Interviewer: A phenylalanine sits in a loop of our target, an amino-acid acetyltransferase from Bacteroidota, and two helices of a 72-residue minibinder gather around it.

The target sequence is: MIRKYSQKDKLEVIKLLQQNTLDYFDPAEESDLENYLEKEVEDYFVYEENEKIIGAGGINYFAQDRIARISWDLIAPEAQGMGIGKKLTHFRFSHLNNNPNVELIVVRTTQLVYGFYEKMGFNLIKVEKDFWAKGFDLYLMQMKNRIDAK

The starting binder, our first reference, is: MTERDRELAAEQLEIMRRLGALGVRDAMGQYYNTMMFIVDDDDDSDAERERLMERLVEIARDNLEDAEEANQ

The predicted pose of the binder on its target:
Amino acid sequence: MIRKYSQKDKLEVIKLLQQNTLDYFDPAEESDLENYLEKEVEDYFVYEENEKIIGAGGINYFAQDRIARISWDLIAPEAQGMGIGKKLTHFRFSHLNNNPNVELIVVRTTQLVYGFYEKMGFNLIKVEKDFWAKGFDLYLMQMKNRIDAK
Amino acid sequence: MTERDRELAAEQLEIMRRLGALGVRDAMGQYYNTMMFIVDDDDDSDAERERLMERLVEIARDNLEDAEEANQ
Repeated sequence: MIRKYSQKDKLEVIKLLQQNTLDYFDPAEESDLENYLEKEVEDYFVYEENEKIIGAGGINYFAQDRIARISWDLIAPEAQGMGIGKKLTHFRFSHLNNNPNVELIVVRTTQLVYGFYEKMGFNLIKVEKDFWAKGFDLYLMQMKNRIDAK
Repeated sequence: MTERDRELAAEQLEIMRRLGALGVRDAMGQYYNTMMFIVDDDDDSDAERERLMERLVEIARDNLEDAEEANQ
């Protein structure tokens, strides 16, 4: 079940980032997520199964540009083959389709994940080698929002 | 997941552990989250999922090799 995030969920969402990374997690990434959840979250959603959060993802808005960004997607190891990423993305499209102030949806991803977003309707706009880290390129992608006429 | 996918995931996690032991922690979340996206996607064929996992492991192997050379 997908539901809205609330501040009660913060620690469980942070654990999604840390889960099964053992002692090797990048402290900067954890700090960025904590800052996002405390100061930058706008619309954020969690996928809950058996009273456990196993996925999360949100939307940030840049209203002057009429842009929404798919933000901070996290998937737990328990989600293998469940299509949680797809379900969260389609849920957010449905949410955005009801928002006439959003013309364009954007996502920043990698060369390994862009195929997932391409299947969801995104088009590749820009590639920047080693942007995230060595071996992980920025794939900037966008699609038009299909604003409901109803 | 196929048996090949499980072998690749285990190798990926071992490489990540070795990188961490060398003090190379940048992109750990990227390695992990990318692996989770790949194994979660129910629209990919087994062959495509295995190909993406192989590419991810190759990035990790290359980074480990570089980290080991820098520590010599």

What kind of evidence do we have?

Designer: All the structures and binding outcomes here are computed, and none is measured.

Interviewer: In binder helix 2, Tyr32 lies against target Gln19, Thr21 and Pro77 and hydrogen-bonds to Asn20. What does Y32R do?

Designer: Predicted affinity falls sharply, and the binder cannot be placed reliably. In this background, arginine apparently cannot make up for the lost ring.

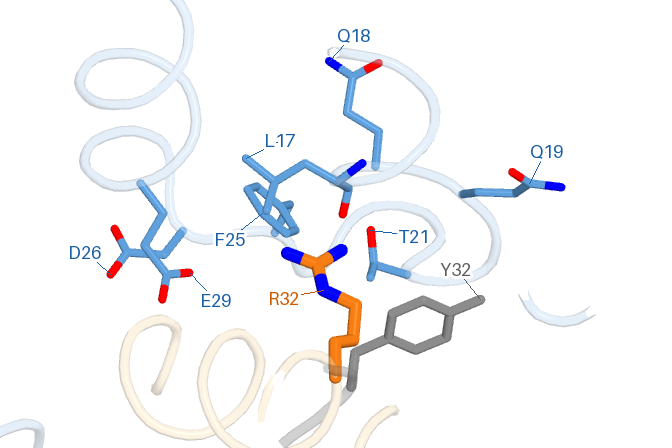
Y32R laid onto the reference pose near target Gln19, Thr21 and Glu29, with the old side chain gray, the new one orange and target residues blue. Each close-up shows one of several predicted models, with close polar atoms joined by dashes; the text counts only contacts that most of the models share.

Interviewer: Binder Met1 touches target Gln80, and Leu56, in helix 3, meets target Leu112 and Phe136. How about M1E with L56R?

Designer: The pair is predicted to be strongly deleterious, leaving no dependable pose. A charge against that hydrophobic patch is a plausible cause, though neither change is isolated.

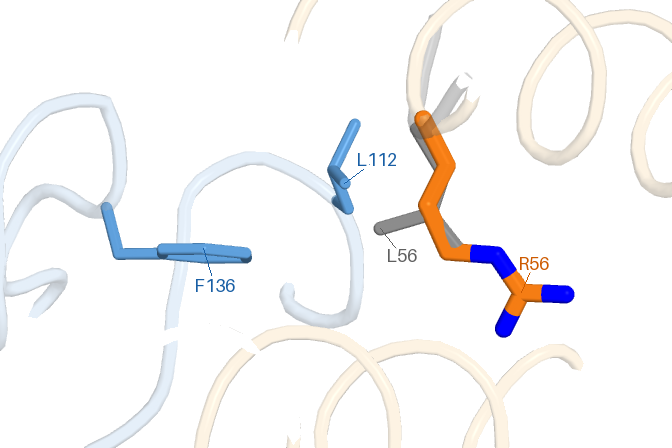
L56R laid onto the reference pose beside target Leu112 and Phe136.

Interviewer: And L56V with D43K, where the binder's loop residue Asp43 forms a salt bridge with target Lys86?

Designer: Predicted affinity decreases greatly. Val56 hardly reaches the patch, and Lys43 loses the bridge. Either loss could be responsible.

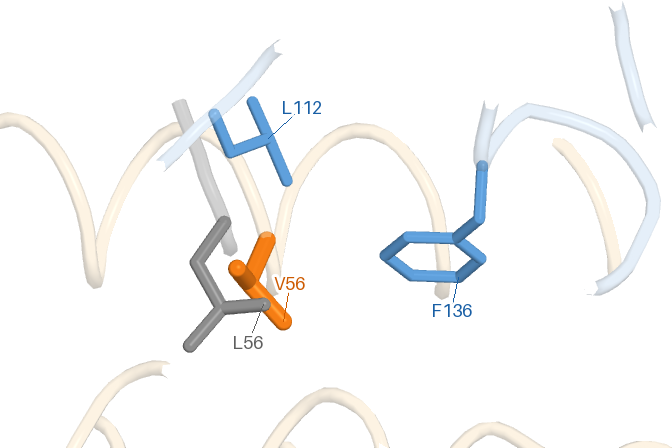
L56V with target Leu112 and Phe136.

Interviewer: Arg55, in helix 3, rests on target Leu112. What happens with R55E?

Designer: This design is predicted to bind much more weakly. Glu55 still touches Leu112, but the pose shifts and binder Met28 leaves target Tyr24 and Phe25. Reversing this charge alone may favor a poorer orientation.

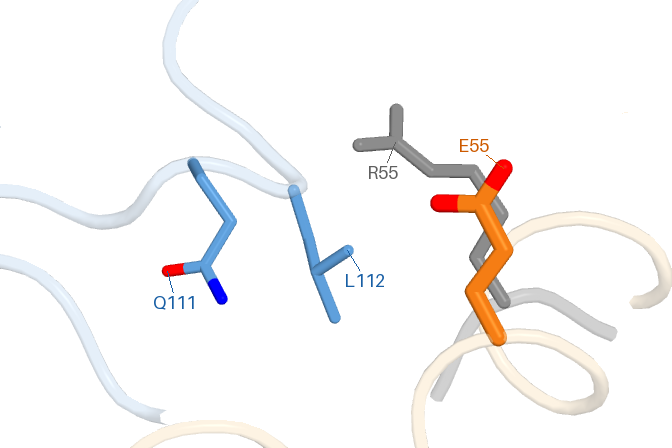
R55E beside target Gln111 and Leu112.

Interviewer: The binder's loop residue Arg25 touches target Tyr24 and hydrogen-bonds to the backbone on either side. Asn63, in helix 3, bonds to the backbone of target Lys134. What of R25H with N63K?

Designer: Together they are predicted to destabilize the complex severely, and no trustworthy pose emerges. Lost backbone hydrogen bonds at either site could explain it.

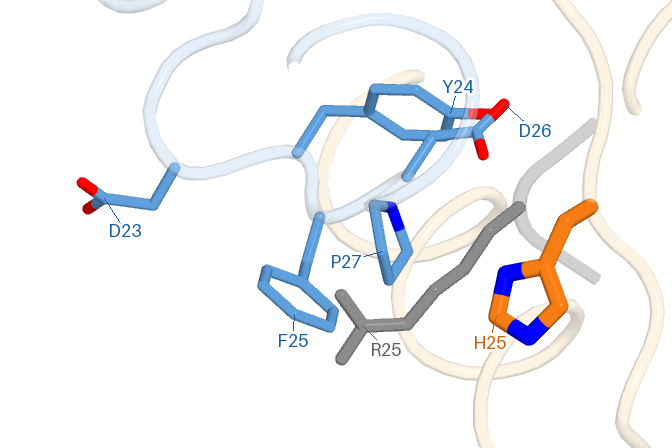
R25H near the target stretch from Asp23 to Pro27.

Interviewer: Suppose Y32R and R55E come together, replacing the tyrosine by target Asn20 and the arginine on target Leu112?

Designer: Predicted affinity rises, and this becomes the reference. Arg32 lies against target Leu17 and Asn20 and forms a salt bridge with Glu29, while Glu55 stays on Leu112. Each change alone is predicted to be very harmful, so their effects depend on each other. Charge balance may matter, but the contacts do not explain the coupling.

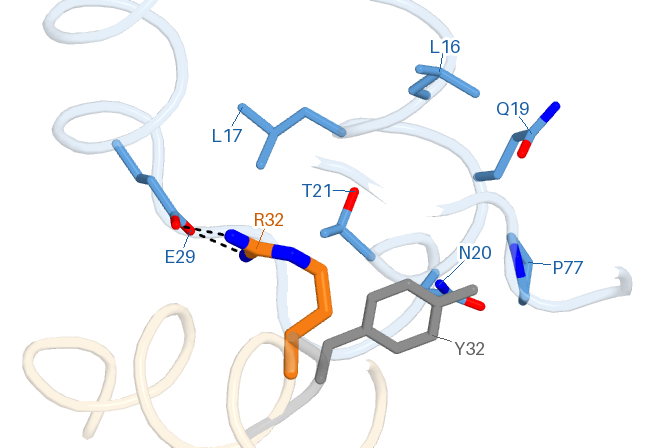
Y32R among target Leu17, Asn20, Glu29 and Pro77.

Interviewer: Val39, late in helix 2, touches target Gln80 and shares a backbone hydrogen bond with Gly81. What does V39L do?

Designer: It is predicted to be neutral, so the reference stays. Leu39 keeps both interactions, probably because a backbone bond depends little on the side chain.

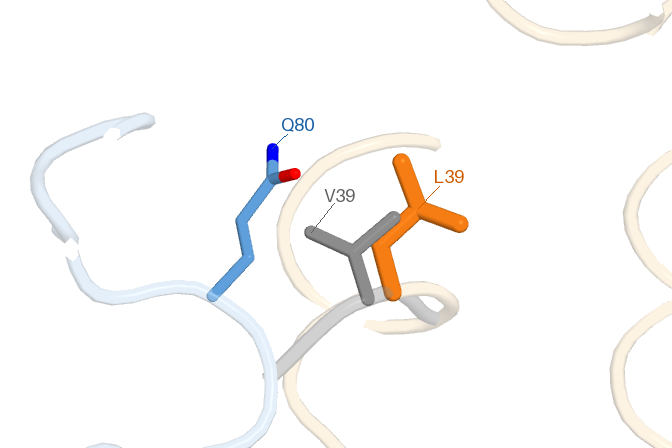
V39L next to target Gln80.

Interviewer: The binder's loop residue Asp26 only grazes the target's own Asp26. What about D26F?

Designer: Predicted affinity falls steeply, with no reliable placement. So slight a contact does not explain that; perhaps the aspartate shapes the turn into helix 2.

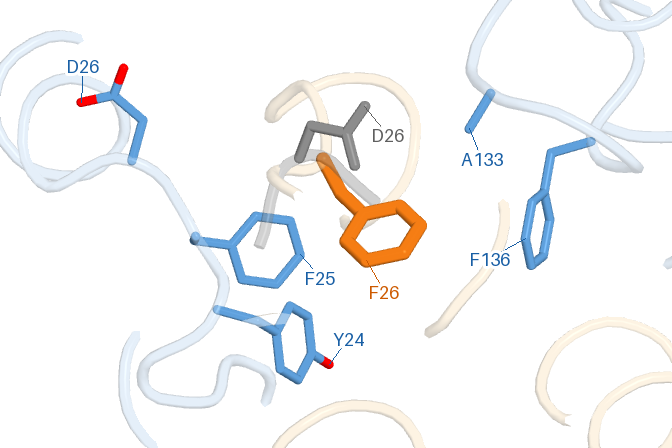
D26F near target Tyr24, Asp26, Ala133 and Phe136.

Interviewer: Arg17, in helix 1, now leans on target Asp23. And R17Q?

Designer: Much weaker binding is predicted. Gln17 touches target Tyr24 and gains a backbone hydrogen bond with it, but binder Leu13 and Met16 lose that tyrosine. A positive charge near Asp23 may help position this helix.

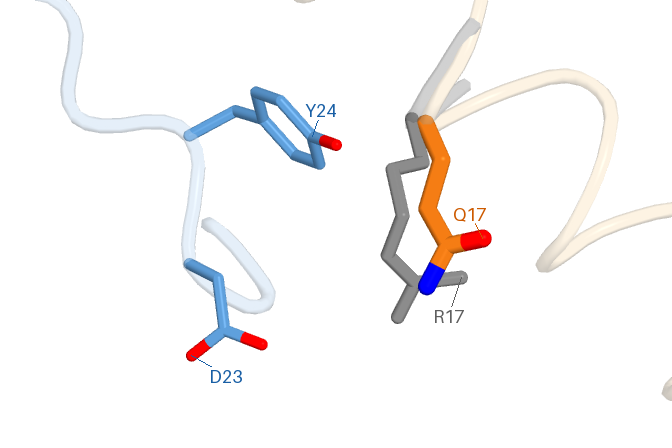
R17Q with target Asp23 and Tyr24.

Interviewer: Gln30, in helix 2, sits against target Trp132 and Phe136. How does Q30A fare?

Designer: It is predicted to be beneficial and joins the reference. Ala30 keeps both aromatic partners, while binder Ala27 moves from Phe136 to Trp132. A small, helix-favoring methyl group probably fits these rings better than a long polar side chain.

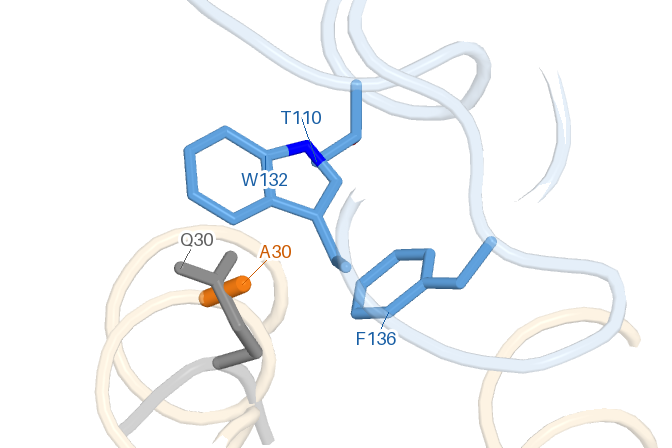
Q30A beside target Thr110, Trp132 and Phe136.

Interviewer: Leu13, in helix 1, contacts target Asp23 and Tyr24, and binder Asp43 still pairs with target Lys86. What follows from L13F with D43T?

Designer: A large decrease in predicted affinity. Phe13 meets target Leu22 instead, and Thr43 trades the salt bridge for a hydrogen bond to target Lys119. Both designs lacking Asp43 fare badly, which suggests its charge matters, but each carries a second change.

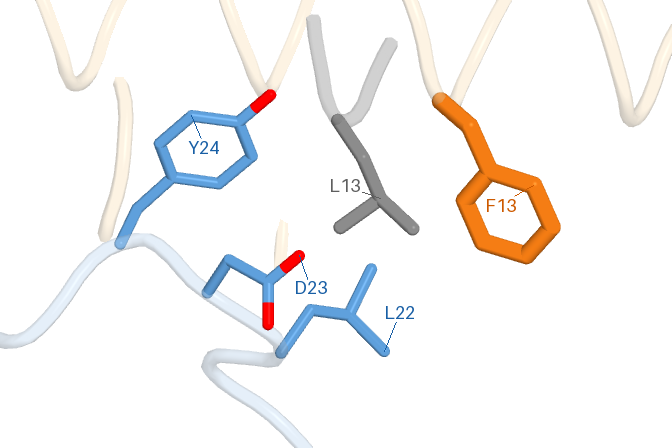
L13F near target Leu22, Asp23 and Tyr24.

Interviewer: In helix 2, Tyr31 touches target Phe136, while Thr34 hydrogen-bonds to target Thr110 and meets Leu112 and Val113. What about Y31V with T34Y?

Designer: Predicted affinity falls a long way. Val31 keeps Phe136, and Tyr34 reaches it too, but the Thr110 hydrogen bond goes, and binder Leu13 and Met16 leave target Tyr24. The bulky Tyr34 may displace the binder, although losing the ring at position 31 could also contribute.

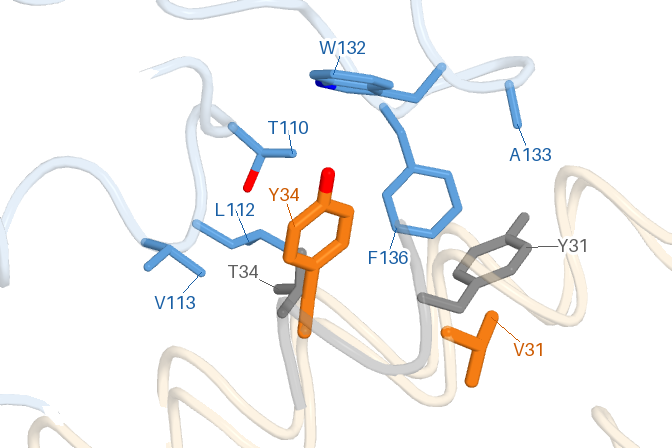
T34Y and Y31V with target Thr110, Leu112, Val113 and Phe136.

Interviewer: Take V39L, beside target Gln80 and Gly81, together with D44L. The binder's loop residue Asp44 forms a salt bridge with target Lys119.

Designer: This design is predicted to bind more tightly, and both changes enter the reference. Leu39 keeps the same contacts, while Leu44 only brushes Lys119. Since V39L alone is neutral in an earlier background, D44L or the combination seems responsible. The contacts do not show why; thinning a run of aspartates may ease repulsion within the loop.

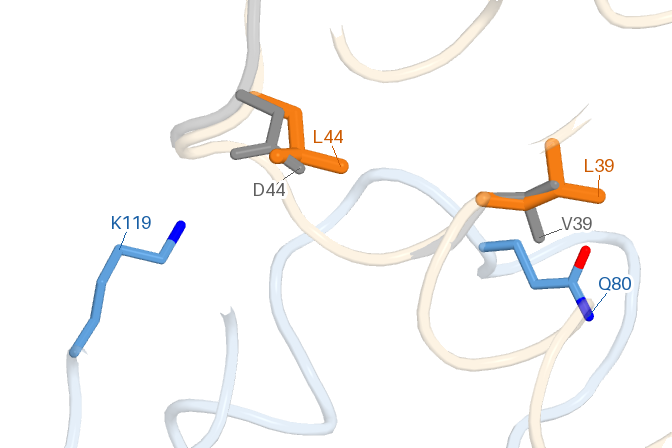
V39L and D44L near target Gln80 and Lys119.

Interviewer: In helix 1, Met16 touches target Tyr24, and Arg17 meets both Asp23 and Tyr24. What do M16L and R17K do?

Designer: Predicted affinity is essentially unchanged, and the reference stands. Both new residues keep those partners. Lysine, unlike glutamine, preserves the positive charge, which may be what position 17 needs.

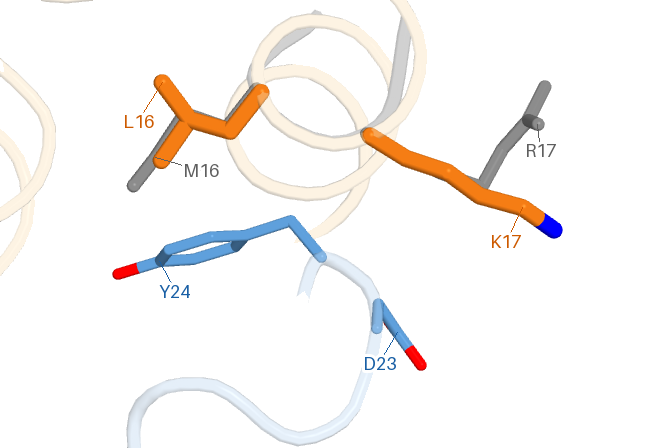
R17K and M16L beside target Asp23 and Tyr24.

Interviewer: In helix 2, Met36 lies along target Asp73, Leu74 and Ile75. Binder Asp40 touches Ile75 and hydrogen-bonds to the target backbone from Gly81 to Gly85. How about M36L with D40F?

Designer: The pair is predicted to destabilize the complex and is not kept. Leu36 loses Asp73, and Phe40 gives up the hydrogen bonds, lying against target Ile75, Pro77, Ala79 and Gln80. Backbone amides in glycine-rich loops often cradle anions, so I suspect the lost carboxylate, though the changes are not separated.

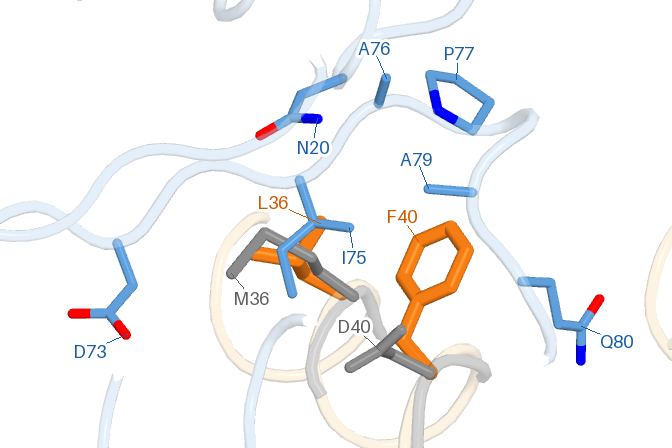
D40F and M36L among target Asp73, Ile75, Pro77, Ala79 and Gln80.

Interviewer: Leu52, in helix 3, rests against target Leu112. And L52I?

Designer: The change is predicted to be neutral and is left out. Ile52 keeps that contact, so either aliphatic shape seems to serve.

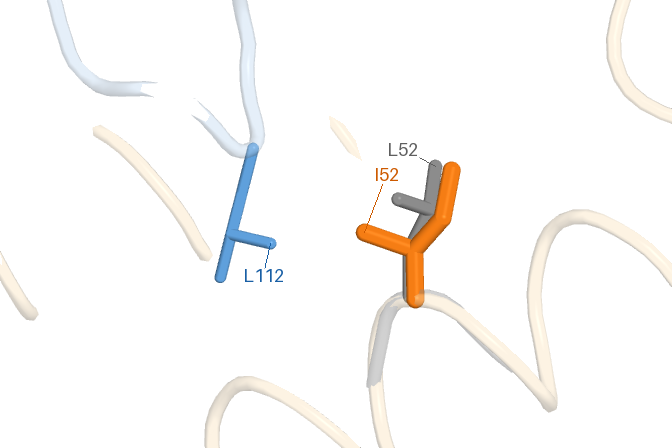
L52I against target Leu112.

Interviewer: Which design is best overall?

Designer: The one carrying Q30A, Y32R, V39L, D44L and R55E, whose predicted affinity is far above the starting binder's.

Its sequence is: MTERDRELAAEQLEIMRRLGALGVRDAMGAYRNTMMFILDDDDLSDAERERLMEELVEIARDNLEDAEEANQ

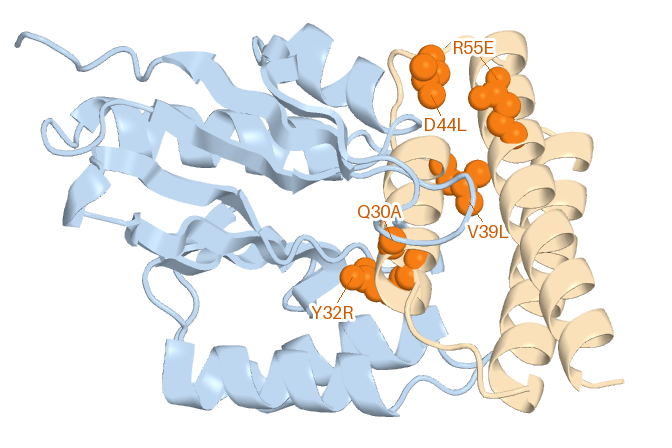
The whole final complex, with the target pale blue, the binder pale orange and side chains that differ from the start as orange spheres.

Interviewer: So what does this target want from a binder?

Designer: The predictions favor an interface centered on helix 2. It offers a small Ala30 to target Trp132 and Phe136, the Thr34 hydroxyl to target Thr110, and the Asp40 carboxylate to the glycine-rich loop. Binder Phe37, never varied, meets target Val113, Phe116 and Tyr117. Arg32 pairs with target Glu29, but is favored only alongside binder Glu55.

Around that core, they favor aliphatic residues at binder positions 52 and 56 by target Leu112, a positive residue at 17 near target Asp23, and acidic loop residues facing target Lys86 and Lys119, though position 44 can do without one. Positions 16, 39 and 52 tolerate similar hydrophobic replacements.

They disfavor Y32R or R55E alone, glutamine at 17 and phenylalanine at 26. On the less certain evidence of paired changes, they also argue against large rings at 13, 34 and 40, a charged or shorter residue at 56, and giving up the polar contacts of binder Arg25, Asp43 and Asn63.